A minibinder for mitochondrial 3-hydroxyisobutyryl-CoA hydrolase

The target was mitochondrial 3-hydroxyisobutyryl-CoA hydrolase from Rotaria sordida, possibly a single domain of it.

Target sequence: MRKCTKIKSQSSFSLQEYLPLINQIFSIDTKNVETIFEELKSNGSQFASKQLSILQKMSPTSLKITLEQLKRGKKFDLKECLKMEYYIIQHRVKTYDFFEGVRAMVIDKDNKPQWQPSQLEDISNEEIANYFSKLSSDKELQL

Starting sequence of the 65-residue minibinder: MTREEAEEILDEYIELMKEFAKVGEDASEEEALDYYNEFAKYDEVFQLGPFSELMFMTWRKIKNS

The predicted pose of the binder on its target:
């Protein structure tokens, strides 16, 4: 039996101060990932700089999935958002970038993942949409 | 990583989702922020973006409706 979620952060991080920025950057339906990067750079705050650093290390596919997730989630209640995440994870754990991320960060610990595709331009909207498809078994997450 | 190790990490994440679903409508803002921080620990593992922000924003939408 392992302990997995008992440790709280040492200080509460106040998202309230940054919620206007989060809402601005992640709630506009016409944005793409490149626009979000430019807005984070323009903001210059410590929070925006940290988010930009995190995002720049992530899989380009994951960035596009996340933006689509936010766009769809604006219309969803909590349980619908959790079901959407479940479908995304089920598709994601079968992909090259999931295993490469685990290889680079957990197994080899070189922190130098080689993402495929490596460029945002190489990822089609259809490819992203497939991550949101229900599974063939139609197995629902029980909430 | 082995398939078994990946399944354990996925199971941990799914249990966190179930926990949040049970208390989400009744959670205080402080509790919801705690869940946001817990979800954020998995962002690098699953190679997902700011999913935890989506969950927190959804929770706030429900509380304010």
């Amino acid at each position: 039996m392992r302990k997995c979620t008992k440790i709280k952060s040492q200080s509460s991080f106040s998202l309230q101060e940054y919620l206007p920025l989060i809402n601005q950057i992640f709630s506009i339906d016409t944005k793409n990932v490149e626009t979000i990067f430019e807005e984070l750079k323009s903001n210059g705050s410590q929070f925006a700089s940290k988010q930009l650093s995190i995002l720049q290390k992530m899989s380009p596919t994951s960035l596009k999935i996340t933006l689509e997730q936010l766009k769809r989630g604006k219309k969803f209640d909590l349980k619908e958002c959790l079901k959407m995440e479940y479908y995304i994870i089920q598709h994601r754990v079968k992909t090259y970038d999931f295993f490469e991320g685990v290889r680079a960060m957990v197994i080899d610990k070189d922190n130098k993942p080689q993402w495929q595709p490596s460029q945002l331009e190489d990822i089609s909207n259809e490819e992203i949409a497939n991550y949101f498809s229900k599974l063939s078994s139609d197995k629902e997450l029980q909430l | 990583m082995t398939r078994e190790e990946a399944e354990e990490i996925l199971d941990e994440y799914i249990e966190l989702m179930k926990e949040f679903a049970k208390v989400g409508e009744d959670a205080s803002e402080e509790e919801a922020l705690d869940y946001y921080n817990e979800f954020a620990k998995y962002d690098e593992v699953f190679q997902l973006g700011p999913f935890s922000e989506l969950m927190f924003m959804t929770w706030r939408k429900i509380k304010n409706s």

Every structure and every effect on binding described here was predicted by computation rather than measured.

The first step, E12→K + F51→Y in the binder, left the ranking about the same. It reversed a charge in helix 1 and added a hydroxyl to an aromatic ring in helix 3. Neither the starting design nor the variant could be placed reliably on the target, so there were no contacts to compare, and the mutations were dropped.

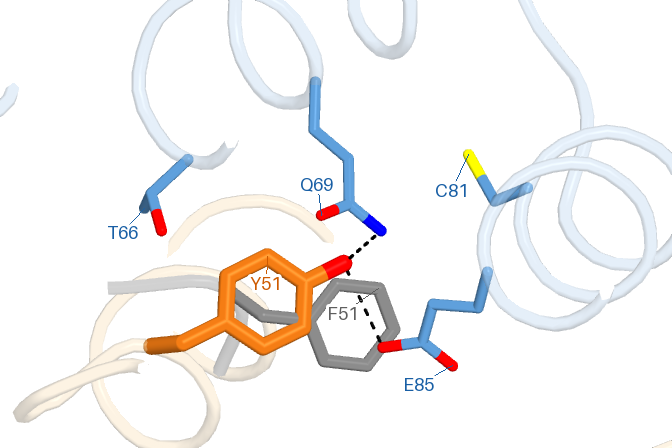
F51→Y with target T66, Q69, C81 and E85, showing the old side chain in gray, the new one in orange and the target residues in blue. The close-ups each come from a single predicted structure, whose polar contacts are dashed; only those that persist from model to model count as bonds in the text.

In step 2, E44→D + P50→V + K61→G also ranked level with the starting design. In this variant, binder D44 in helix 2 grazed target M105, while V50 and G61 in helix 3 found no lasting partner. The starting sequence was retained.

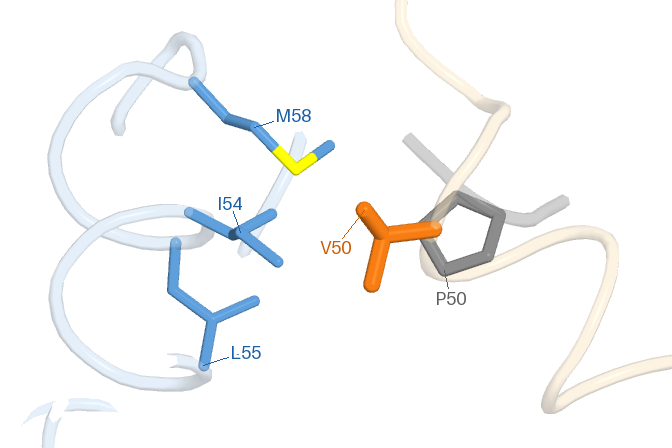
P50→V with target I54, L55 and M58, the earlier binder superimposed on the new pose.

Step 3, K41→L + Q47→E + M55→V, was predicted to be neutral. The mutations removed a positive charge from helix 2, put a negative one in the following loop and shortened a hydrophobic side chain in helix 3. The binder's position remained uncertain, and none was kept.

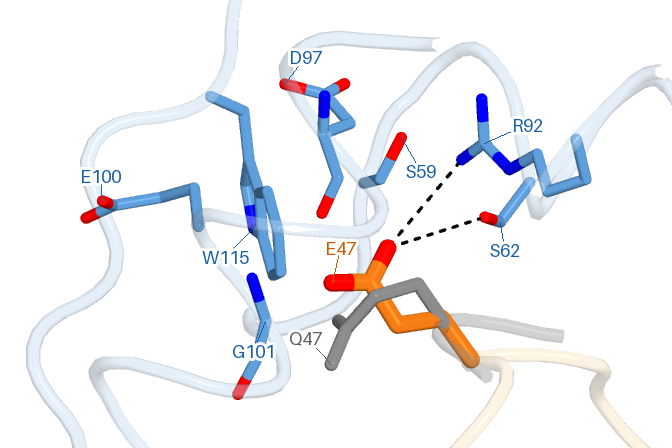
Q47→E with target S62, R92, D97, E100, G101 and W115.

With E29→K + F46→L + Q47→H in step 4, predicted affinity was essentially unchanged. Binder L46, at the end of helix 2, lay against target F98, and the adjacent loop residue H47 met target M105, while binder K29 made no consistent contact. These contacts brought no advantage over the starting design, which stayed in place.

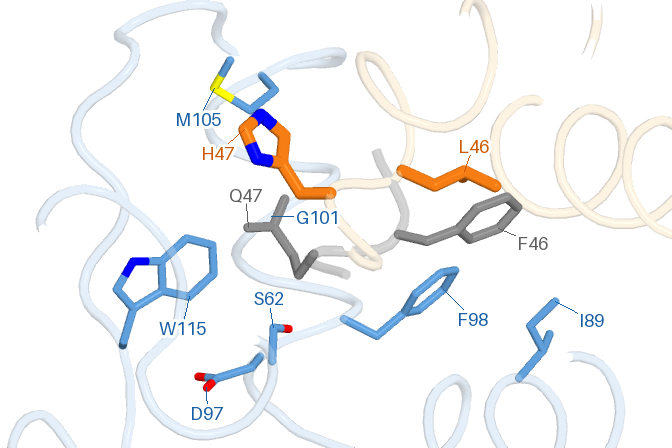
Q47→H + F46→L with target S62, I89, F98, M105 and W115.

Step 5 introduced E29→Q + F56→S, and the ranking hardly moved. Helix 2 lost a charge and helix 3 exchanged an aromatic ring for a small polar group, but no dependable binding mode emerged. Both mutations were set aside.

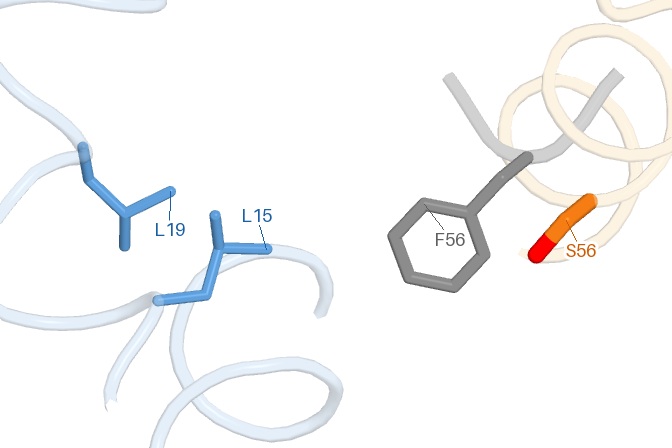
F56→S with target L15 and L19.

In step 6, L10→I + Y36→F made no appreciable difference to the modelled interaction. Both mutations were conservative, moving a branch point in helix 1 and removing a hydroxyl in helix 2. The binder still had no well-defined place on the target, and the starting sequence remained the best design so far.

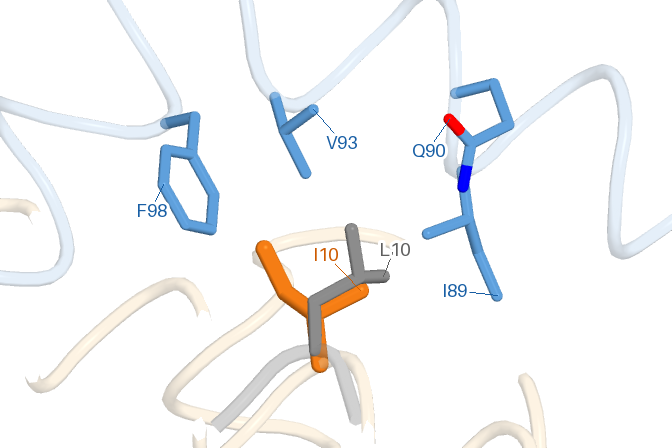
L10→I with target I89, Q90, V93 and F98.

Step 7, L33→E + P50→G + E53→D, ranked far better, and the binder now had a defined position on the target. Binder G50, in helix 3, lightly brushed target T66, Q69 and L70, whereas E33 in helix 2 and D53 in helix 3 had no regular partners.

Replacing the rigid proline ring with glycine may have relaxed the backbone or let helix 3 approach the target more closely. Glutamate at position 33 may also have suited an outward-facing site better than leucine. Because the three mutations arrived together, none could be credited alone, and all were carried forward.

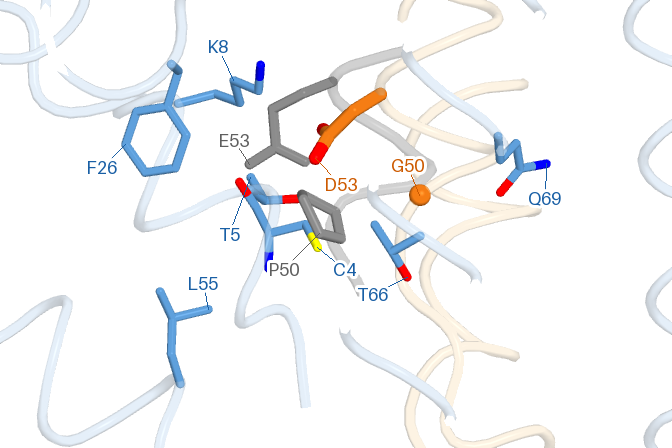
P50→G + E53→D with target C4, T5, K8, F26, L55, T66 and Q69.

Step 8 added V45→L + M55→L and was predicted to stabilize the complex further. Binder position 45, in helix 2, skimmed target F98 and V102 both before and after. In helix 3, M55 had rested against target L78, C81 and L82, and L55 kept the contacts with the two leucines.

Elsewhere, binder G49 gained a backbone hydrogen bond to target T66 and binder F51 reached target Q69, although binder D43 came close to the like-charged target E85. The less flexible leucine at position 55 may have seated the helix better on this hydrophobic patch, but its effect was not separated from that of L45. The variant became the best design so far.

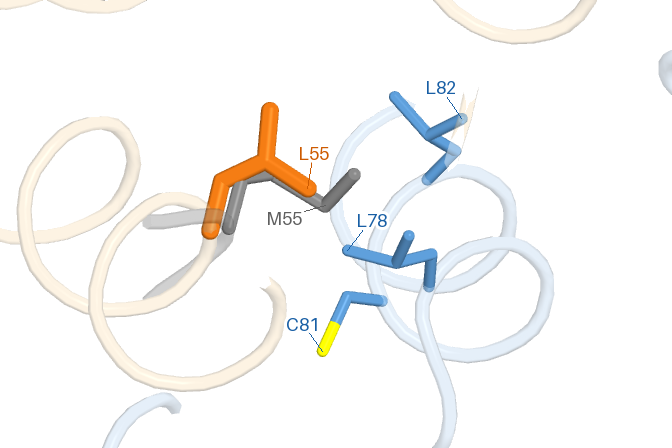
M55→L with target L78, C81 and L82.

In step 9, M17→L + D43→E + I62→M was predicted to be tolerated, without a gain. Binder L17 in helix 1 covered target L82, E85 and Y86 as methionine had, and M62 in helix 3 still met target L78, suggesting some latitude in the shape of these hydrophobic side chains. Binder E43 no longer sat near target E85. Binder L10 gained target V93, and binder L54 replaced F51 against target Q69. Even with the like charges separated, the set offered no net benefit and was not adopted.

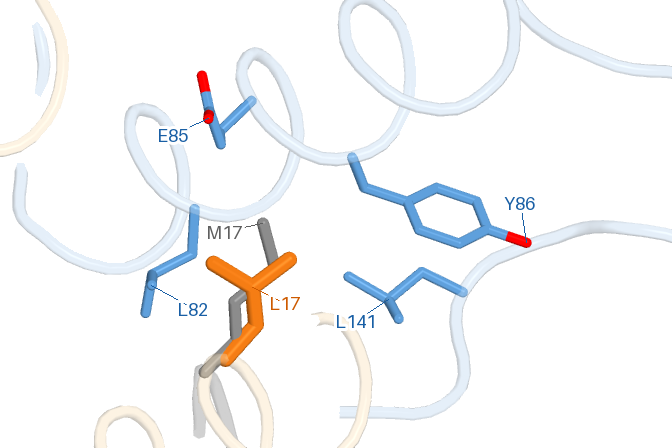
M17→L with target L82, E85, Y86 and L141.

Step 10, G24→V + L54→V + T58→S, made the modelled interaction much weaker. Binder V24, in a loop, leaned on target L78, which glycine had only grazed, but two side chains in helix 3 became smaller. V54 kept target C81 and exchanged G73 for L70, while S58 kept target L78 and lost D77.

Binder A21 also lost target L143, binder F51 lost target C81, and binder L48 traded target S62 for I88. Trimming helix 3 may have loosened its fit, or valine may have strained a loop that needed glycine's flexibility. The step 8 design was retained.

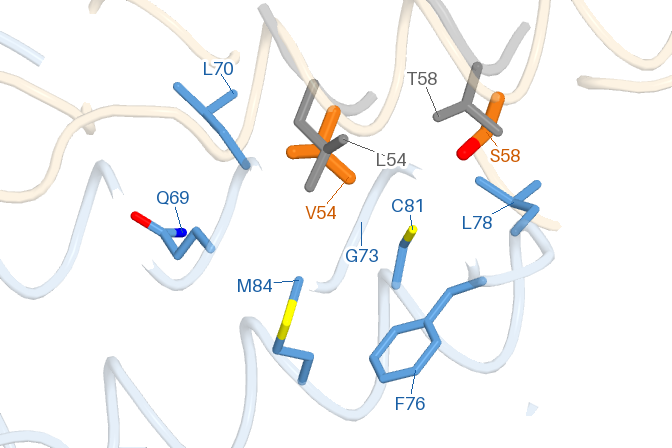
L54→V + T58→S with target Q69, L70, G73, L78 and C81.

The mutations of step 11, I14→A + M17→I + F46→W, were predicted to be severely damaging. Binder F46 had nestled against target I89, V93 and F98, with a backbone hydrogen bond to target R92. The binder now took a different pose, in which W46 lay against target E85, I88 and I89 without that bond.

In helix 1, A14 still touched target Y86, while I17 kept target L82 and Y86 but exchanged E85 for L141 and L143. Tryptophan may have been too bulky for the phenylalanine site, though altered packing along helix 1 could also have contributed. All three were discarded.

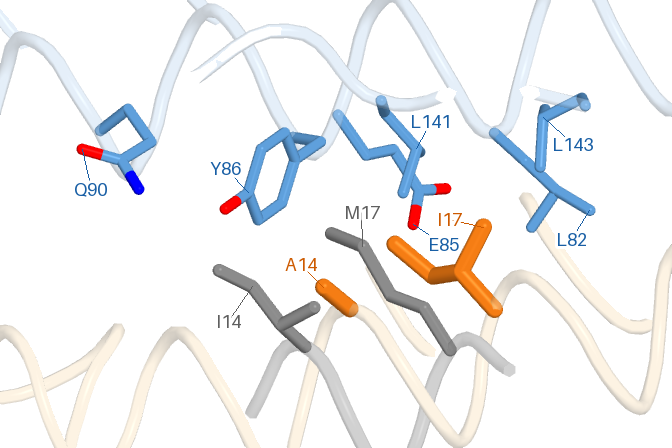
M17→I + I14→A with target L82, E85, Y86, Q90, L141 and L143.

After I14→N + L45→F + Q47→R in step 12, predicted affinity was far lower. Binder Q47 had formed backbone hydrogen bonds with target S62 and R92 and fitted against G101 and W115. The variant bound in another orientation, with R47 making no persistent contact. Binder N14 gave up packing against target Y86 for a hydrogen bond to Q90, and binder F45 pressed on target F98.

A long, positive side chain may have been a poor match for a site bordered by target R92, although the polar residue at 14 or the extra bulk at 45 could also have displaced the binder. The best design so far was unchanged.

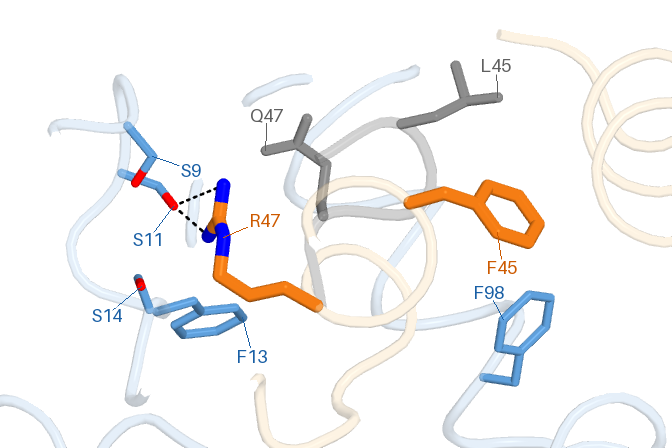
Q47→R + L45→F with target S9, S11, F13, S14 and F98, the earlier binder superimposed on the new pose.

Step 13, I14→F + K41→R + L48→I, ranked about equal to the step 8 design. Binder F14 preserved the contact with target Y86, so this site appeared to have room for a larger hydrophobic group. In the loop, I48 kept target I65 and R92 but lost S62, and binder position 41 stayed out of the interface. A new salt bridge between binder D11 and target K139 came with no overall improvement, and the mutations were not kept.

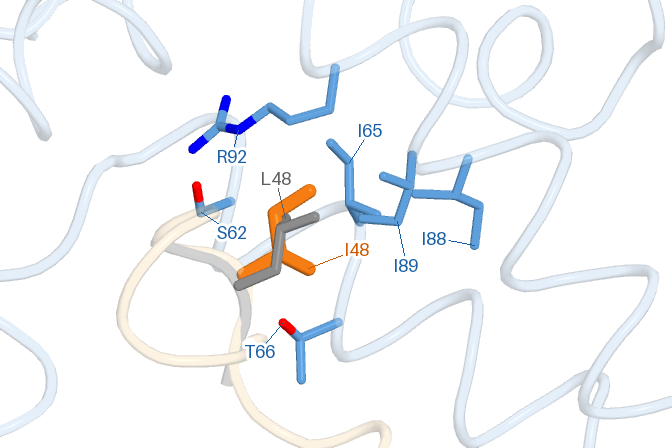
L48→I with target S62, I65, T66, I88, I89 and R92.

In step 14, R3→E + S28→T + D34→K was predicted to be advantageous. These binder positions, in helix 1, the first connecting loop and helix 2, had no sustained contact with the target before or after. Binder L54 gained target Q69, while binder G49 lost its hydrogen bond to target T66. The contacts did not explain the gain. The two charge reversals left the net charge unchanged, so an indirect effect of charge distribution or helix stability was one possibility. All three mutations were carried forward.

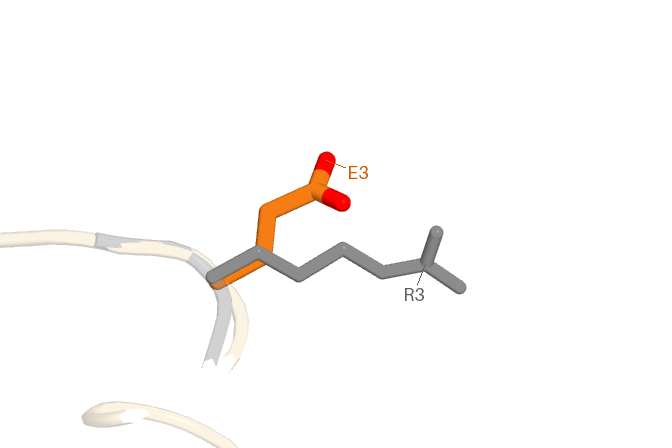
R3→E, with no target residue near enough to be shown.

Step 15, Q47→K + D53→E + L55→M, was predicted to destabilize the complex greatly. Binder K47 kept the backbone hydrogen bond to target S62 but lost the one to R92, and it touched target M105 instead of G101 and W115. Binder M55 only brushed target L78, where leucine had engaged both L78 and L82. Binder position 53 had no regular partner in either form.

The result echoed step 12 in suggesting that a long, positive residue fitted poorly at position 47. However, this variant also undid two previously accepted mutations, so lysine could not take all the blame. The step 14 design stood.

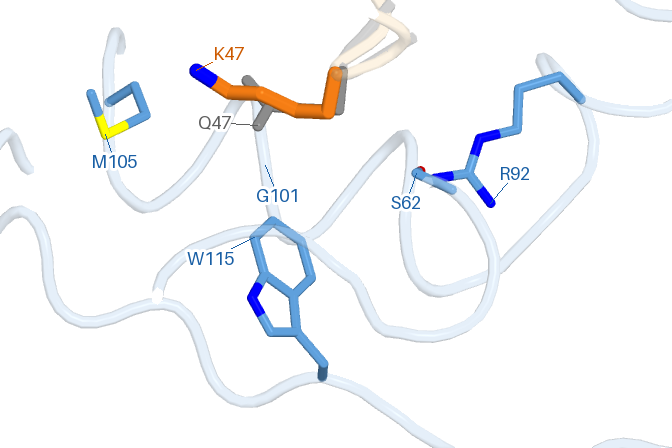
Q47→K with target S62, R92, G101, M105 and W115.

In step 16, Y13→D + I14→V was predicted to be tolerated, ranking about the same. Binder Y13, in helix 1, had hydrogen-bonded to target E85 and lain against E85 and I89. D13 kept only the I89 packing and placed a negative charge near E85, while binder V14 still met target Y86.

The pose shifted, bringing binder L10, M17 and F46 against target V93, I89 and R92 respectively, as binder F51 and L54 left target Q69. The new packing may have offset the lost hydrogen bond and the charge repulsion. Neither mutation was adopted.

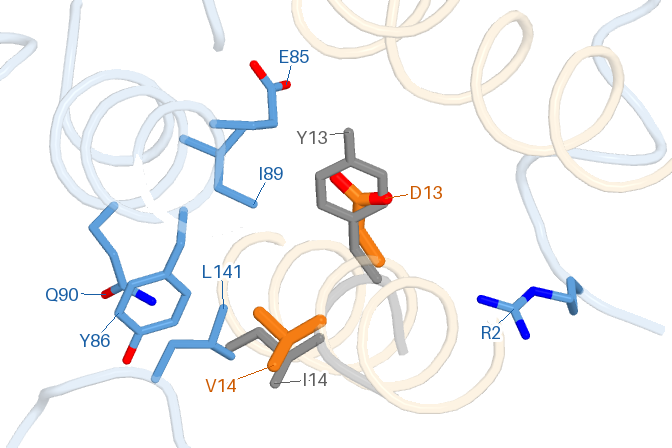
I14→V + Y13→D with target E85, Y86, I89, Q90 and L141.

The overall best was the step 14 design, which ranked far better than the start and had a confidently predicted interface. It carried R3→E + S28→T + L33→E + D34→K + V45→L + P50→G + E53→D + M55→L.

Final sequence: MTEEEAEEILDEYIELMKEFAKVGEDATEEEAEKYYNEFAKYDELFQLGGFSDLLFMTWRKIKNS

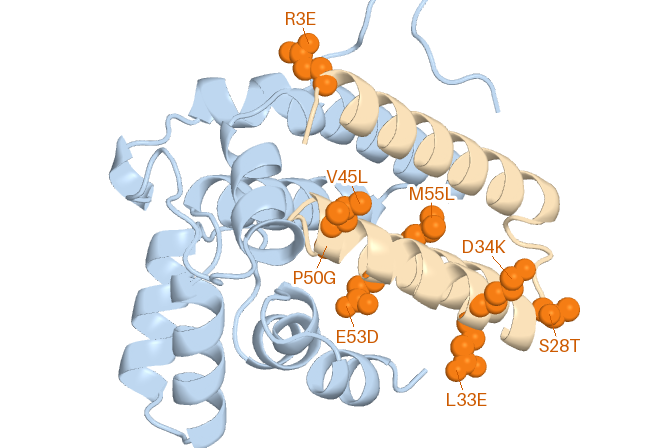
The final complex, with the target in pale blue, the binder in pale orange and the side chains that differ from the start as orange spheres.

For this target, the predictions favored a largely hydrophobic binding face anchored by a hydrogen-bonded loop. At the anchor, binder F46 covered target I89, V93 and F98, neutral Q47 made backbone hydrogen bonds to target S62 and R92, and leucine or isoleucine at 48 met target I65 and R92. In helix 3, G50 was followed by F51, L54, L55, T58, W59 and I62, which spread over the target surface around L78, C81 and L82. Helix 1 met target Y86 through hydrophobic residues, with isoleucine, valine or phenylalanine accepted at 14 and methionine or leucine at 17. The hydrogen bond from binder Y13 appeared dispensable.

The predictions disfavored combinations containing arginine or lysine at binder position 47, tryptophan at 46, alanine or asparagine at 14, or smaller side chains at 54 and 58, although none of these was tested alone. They favored preserving the anchor and the hydrophobic packing around it, with gains coming mostly from mutations at the edge of the interface or outside it.